# Shaping a nanobody against a Pseudomonadota cytoplasmic protein

A glutamate on a helix is the landmark of this site on a cytoplasmic protein from Pseudomonadota, with leucines beside it and a strand edge nearby. Structure prediction, not measurement, supplies every structure and binding outcome here.

Target: MPIFRLTIRHDDQLLGHFESDLPAALQAIRKIAASLSASGYSLDLLVAHSERRLLETGPDGVRMISREPLFAPAPLEQYLDSAP

Starting nanobody: EVQLLESGGGLVQAGDSLRLSCAASGRTSSLAAAGWFRQAPGKEREFVAAIRWGTGNTYYADSVKGRFTISRDNAKNTVYLQMNSLKPEDTAIYYCAAKVYFSRSLYRYQGSYKYWGQGTQVTVSS

Structure prediction before any mutation:
Amino acid sequence: MPIFRLTIRHDDQLLGHFESDLPAALQAIRKIAASLSASGYSLDLLVAHSERRLLETGPDGVRMISREPLFAPAPLEQYLDSAP
Amino acid sequence: EVQLLESGGGLVQAGDSLRLSCAASGRTSSLAAAGWFRQAPGKEREFVAAIRWGTGNTYYADSVKGRFTISRDNAKNTVYLQMNSLKPEDTAIYYCAAKVYFSRSLYRYQGSYKYWGQGTQVTVSS
């Protein structure tokens, strides 16, 4: 299941991002991105199809400490213009 | 849906000026930006200029800075490209384009533009 991250900037200043891996993630991002673009913000979409796992080795074996999604740039229009 | 219609192209001499127009119709309130690209024979289509639909911020390719001006008439939903001090290397088909989402890193990339006109030929003779 991919994770989507919409990065939000204004006047070259990073303000934050919206992330979702829910089934309706692209639908939500489409609405948010359209509204923010109309209000003068700059947007970039990143998608993570895979993850890097951070593991800890101990006497009783290997434990997974965390998941790190591997985000890569994605064209907004490719993902948002083709969705119903 | 947005339709774009270019006009104003033609044959001029080096040093002349031309103004291109791009009339937008349909759901133009959904646009975040509009701009111009050009394609010379045997070359890839390249970014020329863009303007933010709401804020009016403008962006230019280095090759046209100081000579070309992009502007927008809010009442007519029309984008203009004023081309001054034209050179033979400005010869190209000029395309109007528009997009719904704005990215500072992608506004020069033609693949980020959803709507396109059919193009207008500008030919600059020496």

Numbering runs sequentially along each chain, without an antibody scheme. Swaps are always in the binder, and each round builds on the best design so far.

## Round 1

The swaps are Arg52→Met in CDR2, with Lys99→Ala and Val100→Arg in CDR3. On the target, Arg52 hydrogen-bonds to the backbone of Ser37, Gly40 and Tyr41, Lys99 salt-bridges Glu77, and Val100 grazes Ser37.

The result is a tighter predicted binder, so all three are kept. Met52 and Ala99 make little contact, but Arg100 salt-bridges the target's Glu77 and Asp81 and hydrogen-bonds to Leu80's backbone. Reaching both acids plausibly helps, though no swap is isolated.

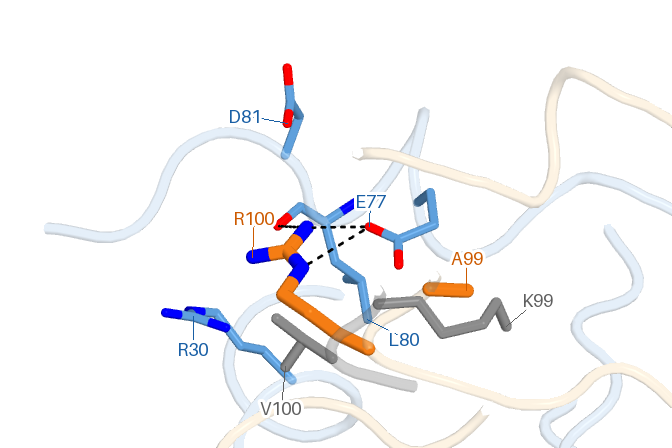
Val100→Arg and Lys99→Ala near the target's Glu77, Leu80 and Asp81, with old side chains gray, new ones orange and target residues blue. Dashes in these pictures mark polar contacts in a single prediction; the text follows the consensus of the predictions, so the two can differ.

## Round 2

Trp53→Leu changes a CDR2 residue with no stable target contact.

It leaves predicted affinity about the same and is not adopted. Leucine makes no lasting contact either, which probably explains the indifference.

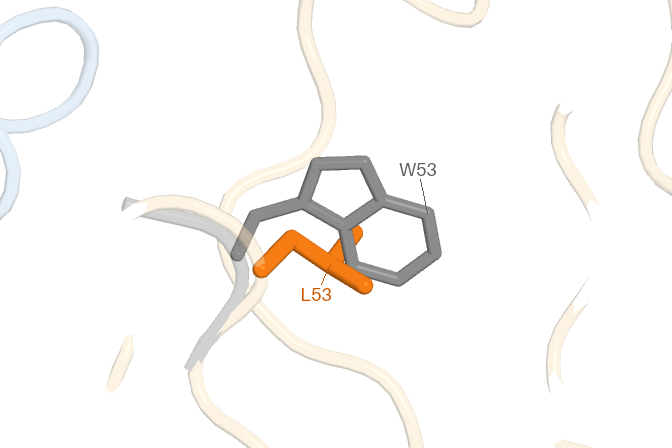
Trp53→Leu, with no target residue close enough to draw.

## Round 3

Tyr101→Phe comes with Leu106→Ser. Tyr101 rests against the target's Ala33, Ser37, Leu76, Glu77 and Leu80, while Leu106 covers its Pro73–Pro75 loop.

In silico, the pair should lower affinity, and it is dropped. Phe101 keeps most of the tyrosine's contacts, but Ser106 lets go of the loop. Uncovering those nonpolar rings is a likely cost.

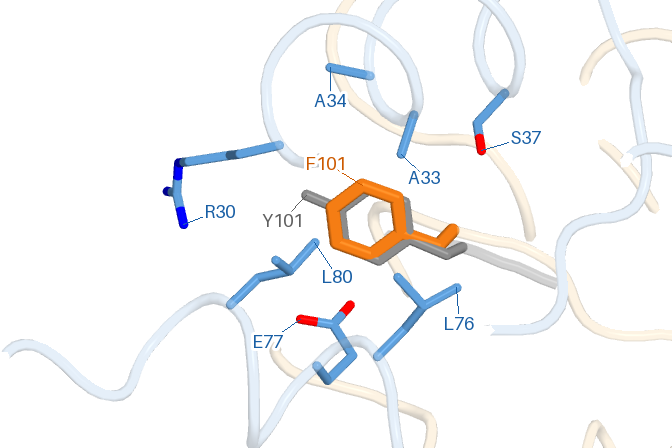
Tyr101→Phe among the target's Ala33, Ser37, Leu76, Glu77 and Leu80.

## Round 4

Consider Ser103→Thr and Ser112→Thr. Ser103 hydrogen-bonds to the target's Asp44, and Ser112 brushes its Pro75 and Glu77.

Together they tend to worsen predicted binding and are discarded. No reliable binding pose emerges. Threonine's extra methyl may crowd either position.

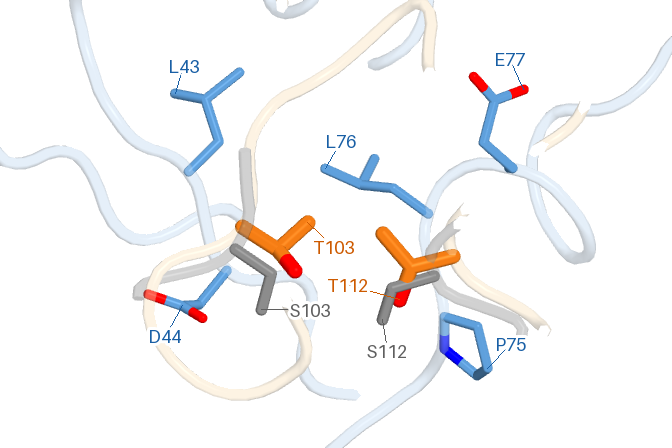
Ser103→Thr and Ser112→Thr near the target's Asp44, Pro75 and Glu77.

## Round 5

Up next is Tyr101→His, at the residue lying across the target's Ala33, Ser37, Leu76, Glu77 and Leu80.

The variant is predicted to bind more tightly and becomes the best design so far. His101 contacts only the target's Leu76 and Glu77, while the binder's Gly111 gains a backbone hydrogen bond to target Gln78. A smaller ring may let CDR3 settle better.

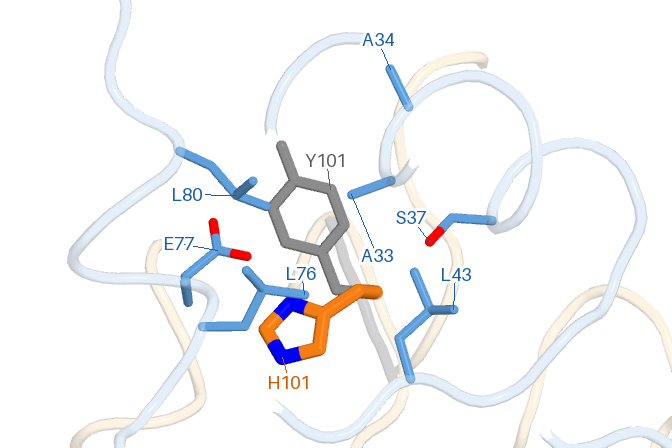
Tyr101→His beside the target's Ala33, Ser37, Leu76 and Glu77.

## Round 6

This round combines Phe102→Trp, Arg104→Ile and Tyr109→Glu. On the target, Phe102 touches Ser42 and pairs backbones with Leu43, while Arg104 leans on Arg9, salt-bridges Asp12 and bonds to Asp44 through its backbone. Tyr109 has no regular partner.

The trio renders the binder far less potent in prediction and is rejected. The model cannot place it convincingly. Losing a cation and adding an anion probably suits this acidic surface poorly, and tryptophan may be too bulky.

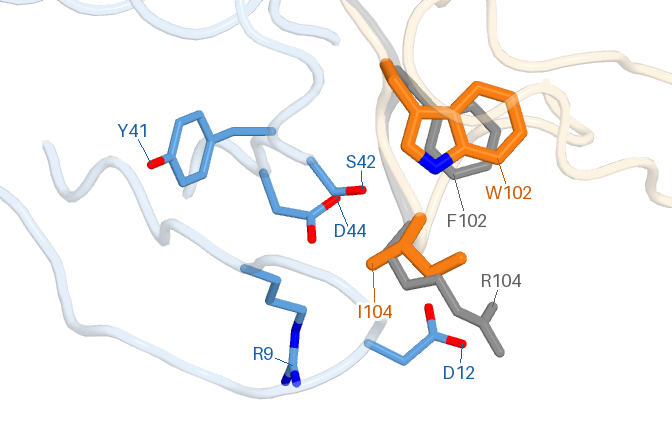
Arg104→Ile and Phe102→Trp near the target's Arg9, Asp12, Ser42 and Asp44.

## Round 7

Arg100→Val and His101→Tyr restore two starting residues. Arg100 salt-bridges the target's Glu77, and His101 sits against its Leu76 and Glu77.

In silico, affinity should fall sharply, so both current residues stay. Val100 keeps just a backbone bond to the target's Glu77, and although Tyr101 touches more, the bond to target Gln78 disappears. The drop exceeds round 5's gain, suggesting that arginine's charge matters too.

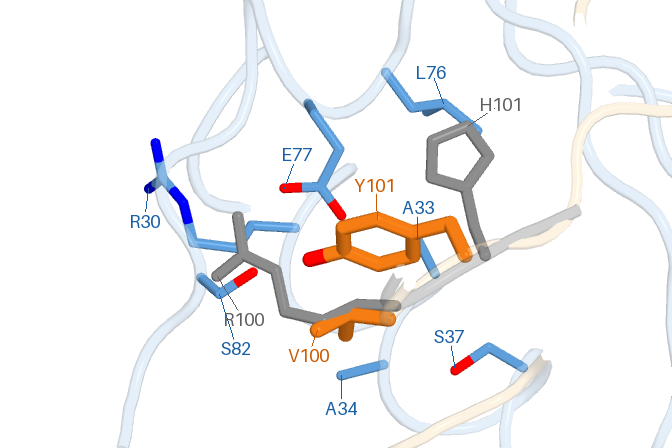
His101→Tyr and Arg100→Val near the target's Ala33, Ser37, Leu76 and Glu77.

## Round 8

Take Asn57→Gln with Arg104→Met. Asn57, in CDR2, skims the target's Asp11, while Arg104 engages its Arg9, Asp12 and Asp44.

Predicted binding is much worse, and neither is kept. No dependable pose is found. Methionine is long but cannot form the salt bridge, a plausible cause, though Gln57 may contribute.

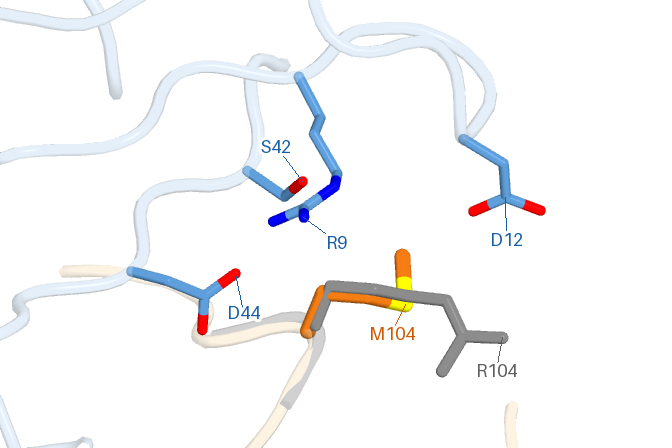
Arg104→Met beside the target's Arg9, Asp12, Ser42 and Asp44.

## Round 9

Under evaluation is Gly54→Val, where CDR2 only just meets the target's Gly40.

The result is a far looser predicted binder and is set aside. Val54 presses against the target's Gly40, while the binder's Gly111 loses its bond to target Gln78. These small contact changes do not explain so large a loss.

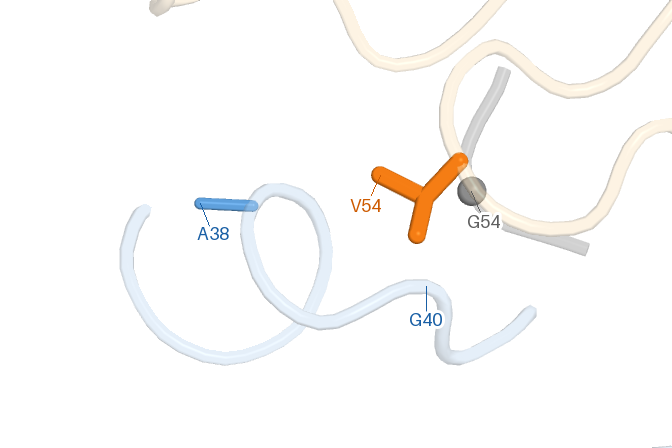
Gly54→Val next to the target's Ala38 and Gly40.

## Round 10

Leu106→Ile reshapes the side chain covering the target's Pro73, Ala74 and Pro75.

It makes the binder less potent in the model, so leucine stays. Ile106 touches the same three residues, leaving no obvious explanation. Branching nearer the backbone might fit less comfortably.

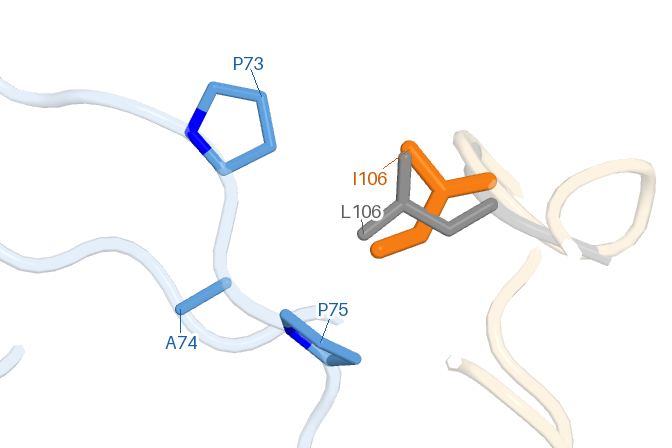
Leu106→Ile against the target's Pro73, Ala74 and Pro75.

## Round 11

Met52→Asn is paired with Gly54→Val. Met52 lies against the target's Ser42, and Gly54 grazes its Gly40.

In silico, the pair should raise affinity, and both are carried forward. Asn52 hydrogen-bonds to the backbone of the target's Gly40, while Val54 nestles against that same glycine. Only Asn52 separates this variant from round 9's, so it makes the difference, perhaps by anchoring the loop where valine fits. Asn52 without Val54 is untested.

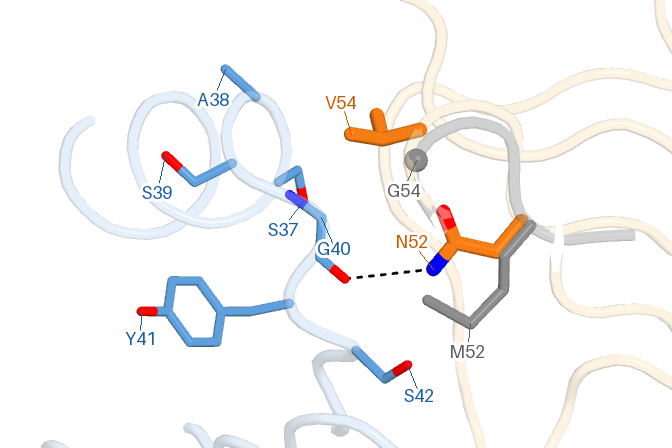
Met52→Asn and Gly54→Val along the target's Ser37 to Ser42.

## Round 12

Consider Tyr59→Glu and Ser105→Thr. Tyr59 brushes the target's Asp12, and Ser105 bonds to its Asp44 through both backbone and side chain.

They tend to leave predicted binding alone and are not adopted. Glu59 finds no lasting partner, while Thr105 keeps both bonds and adds packing against the target's Asp44. Preserving the hydroxyl probably accounts for the tolerance.

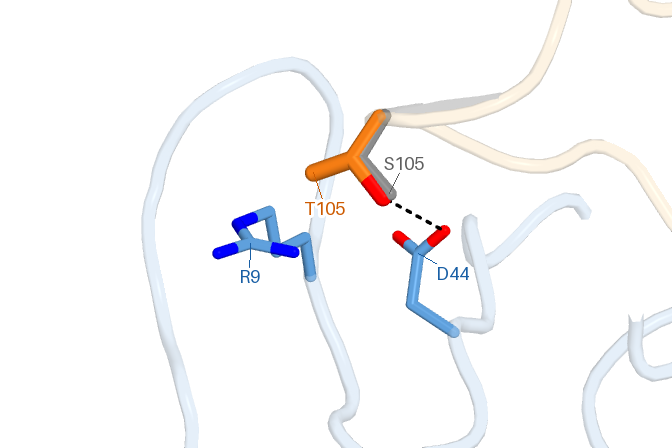
Ser105→Thr near the target's Arg9 and Asp44.

## Round 13

Here the swaps are Phe102→Met and Leu106→Tyr. Phe102 pairs backbones with the target's Leu43, and Leu106 rests on its Pro75.

The resulting binder is predicted to be far looser and is discarded. It has no trustworthy pose. Flexible methionine may support the strand pairing poorly, or tyrosine may overfill the space by the prolines.

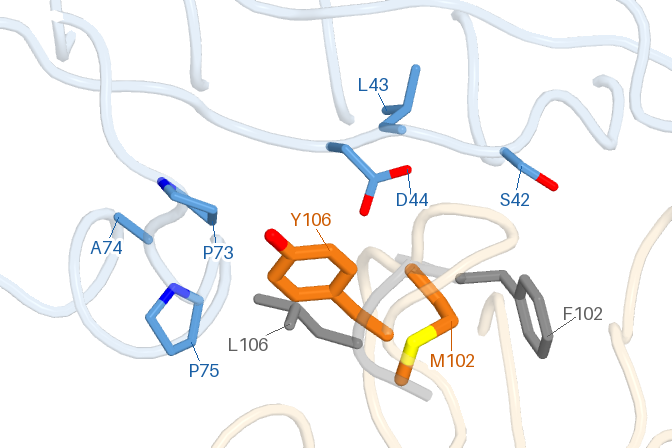
Leu106→Tyr and Phe102→Met, overlaid on the earlier pose, near the target's Leu43 and Pro73 to Pro75.

## Round 14

Ala99→Pro, Arg100→His and Gly111→Asp arrive together. On the target, Ala99 touches Glu77, Arg100 salt-bridges Glu77 and Asp81, and Gly111 skims Pro75, Glu77 and Gln78.

They render the binder much less potent in prediction, and none is kept. Its placement becomes uncertain. Histidine is short and mostly neutral, aspartate could repel the target's Glu77, and proline may distort CDR3.

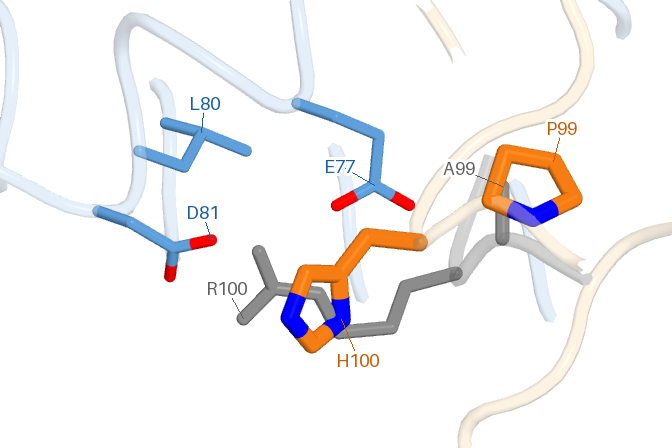
Arg100→His and Ala99→Pro, overlaid on the earlier pose, by the target's Glu77, Leu80 and Asp81.

## Round 15

This round makes Ser105→Gly, Tyr109→Thr and Lys114→Asn. Respectively, the old residues hydrogen-bond to the target's Asp44, lie on its Pro75 and salt-bridge its Asp81.

In silico, affinity should drop steeply, so the set is rejected. No credible pose remains. A hydroxyl, a ring and a charge vanish at once, and any could be responsible.

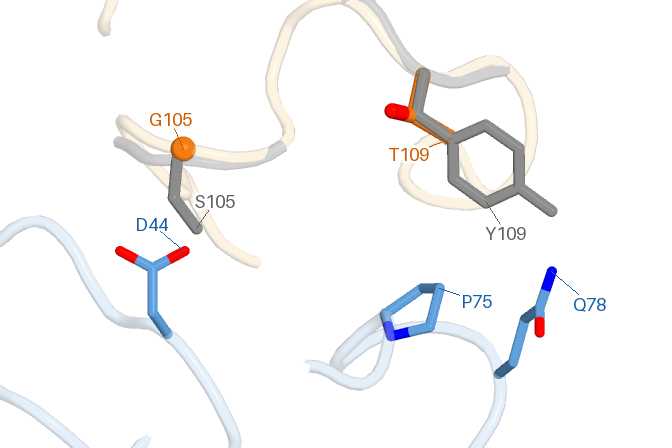
Ser105→Gly and Tyr109→Thr, overlaid on the earlier pose, near the target's Asp44, Pro75 and Gln78.

## Round 16

Take Ala32→His in CDR1, with His101→Trp and Arg104→Tyr. On the target, Ala32 grazes Ser37, His101 now bonds to Ser37 and touches Ala33, Leu76 and Leu80, and Arg104 salt-bridges Asp12.

The combination tends to worsen predicted binding and is dropped. His32 hydrogen-bonds to the target's Ser37 and Trp101 spreads more widely, while Tyr104 keeps its packing but loses the salt bridge. The extra surface apparently fails to offset lost charge or crowding.

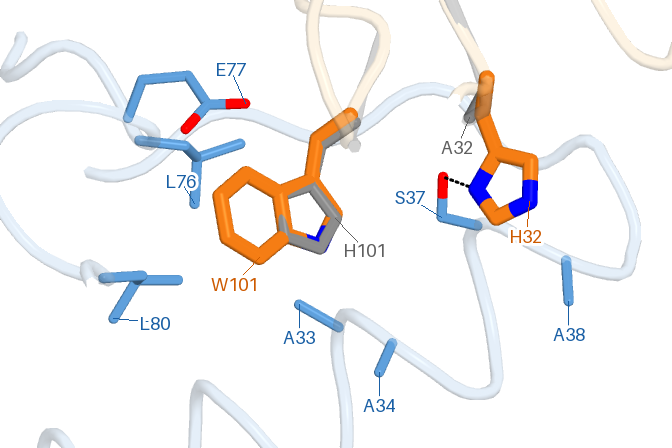
His101→Trp and Ala32→His near the target's Ala33, Ser37, Ala38, Leu76 and Leu80.

## What this target wants

The best design overall comes from round 11 and carries Arg52→Asn, Gly54→Val, Lys99→Ala, Val100→Arg and Tyr101→His. It is predicted to bind far better than the start, with moderate confidence in the interface.

Final nanobody: EVQLLESGGGLVQAGDSLRLSCAASGRTSSLAAAGWFRQAPGKEREFVAAINWVTGNTYYADSVKGRFTISRDNAKNTVYLQMNSLKPEDTAIYYCAAARHFSRSLYRYQGSYKYWGQGTQVTVSS

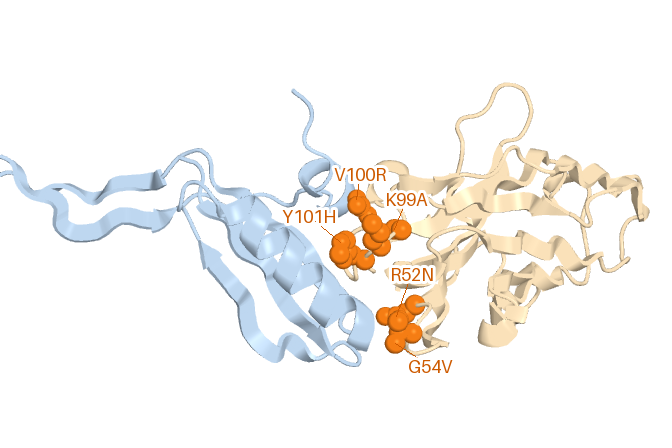
The final complex, with the target pale blue, the binder pale orange and changed side chains as orange spheres.

The predictions favor a CDR3 that meets acids with positive charge: Arg100 for the target's Glu77 and Asp81, Arg104 for its Asp12, and Lys114 for its Asp81. They prefer compact histidine to tyrosine at binder position 101, between the helices. Along the target's strand, they favor Phe102 pairing with Leu43 and small hydroxyls facing Asp44, with serine at 103 and serine or threonine at 105. Leu106 and Tyr109 supply nonpolar cover for the target's Pro75, and Asn52 with Val54 suits its Gly40.

The predictions argue against removing those cations, replacing Leu106, or using Val54 alongside Met52. Many of these preferences rest on combined swaps and remain tentative, but added contact alone does not reliably improve modelled binding.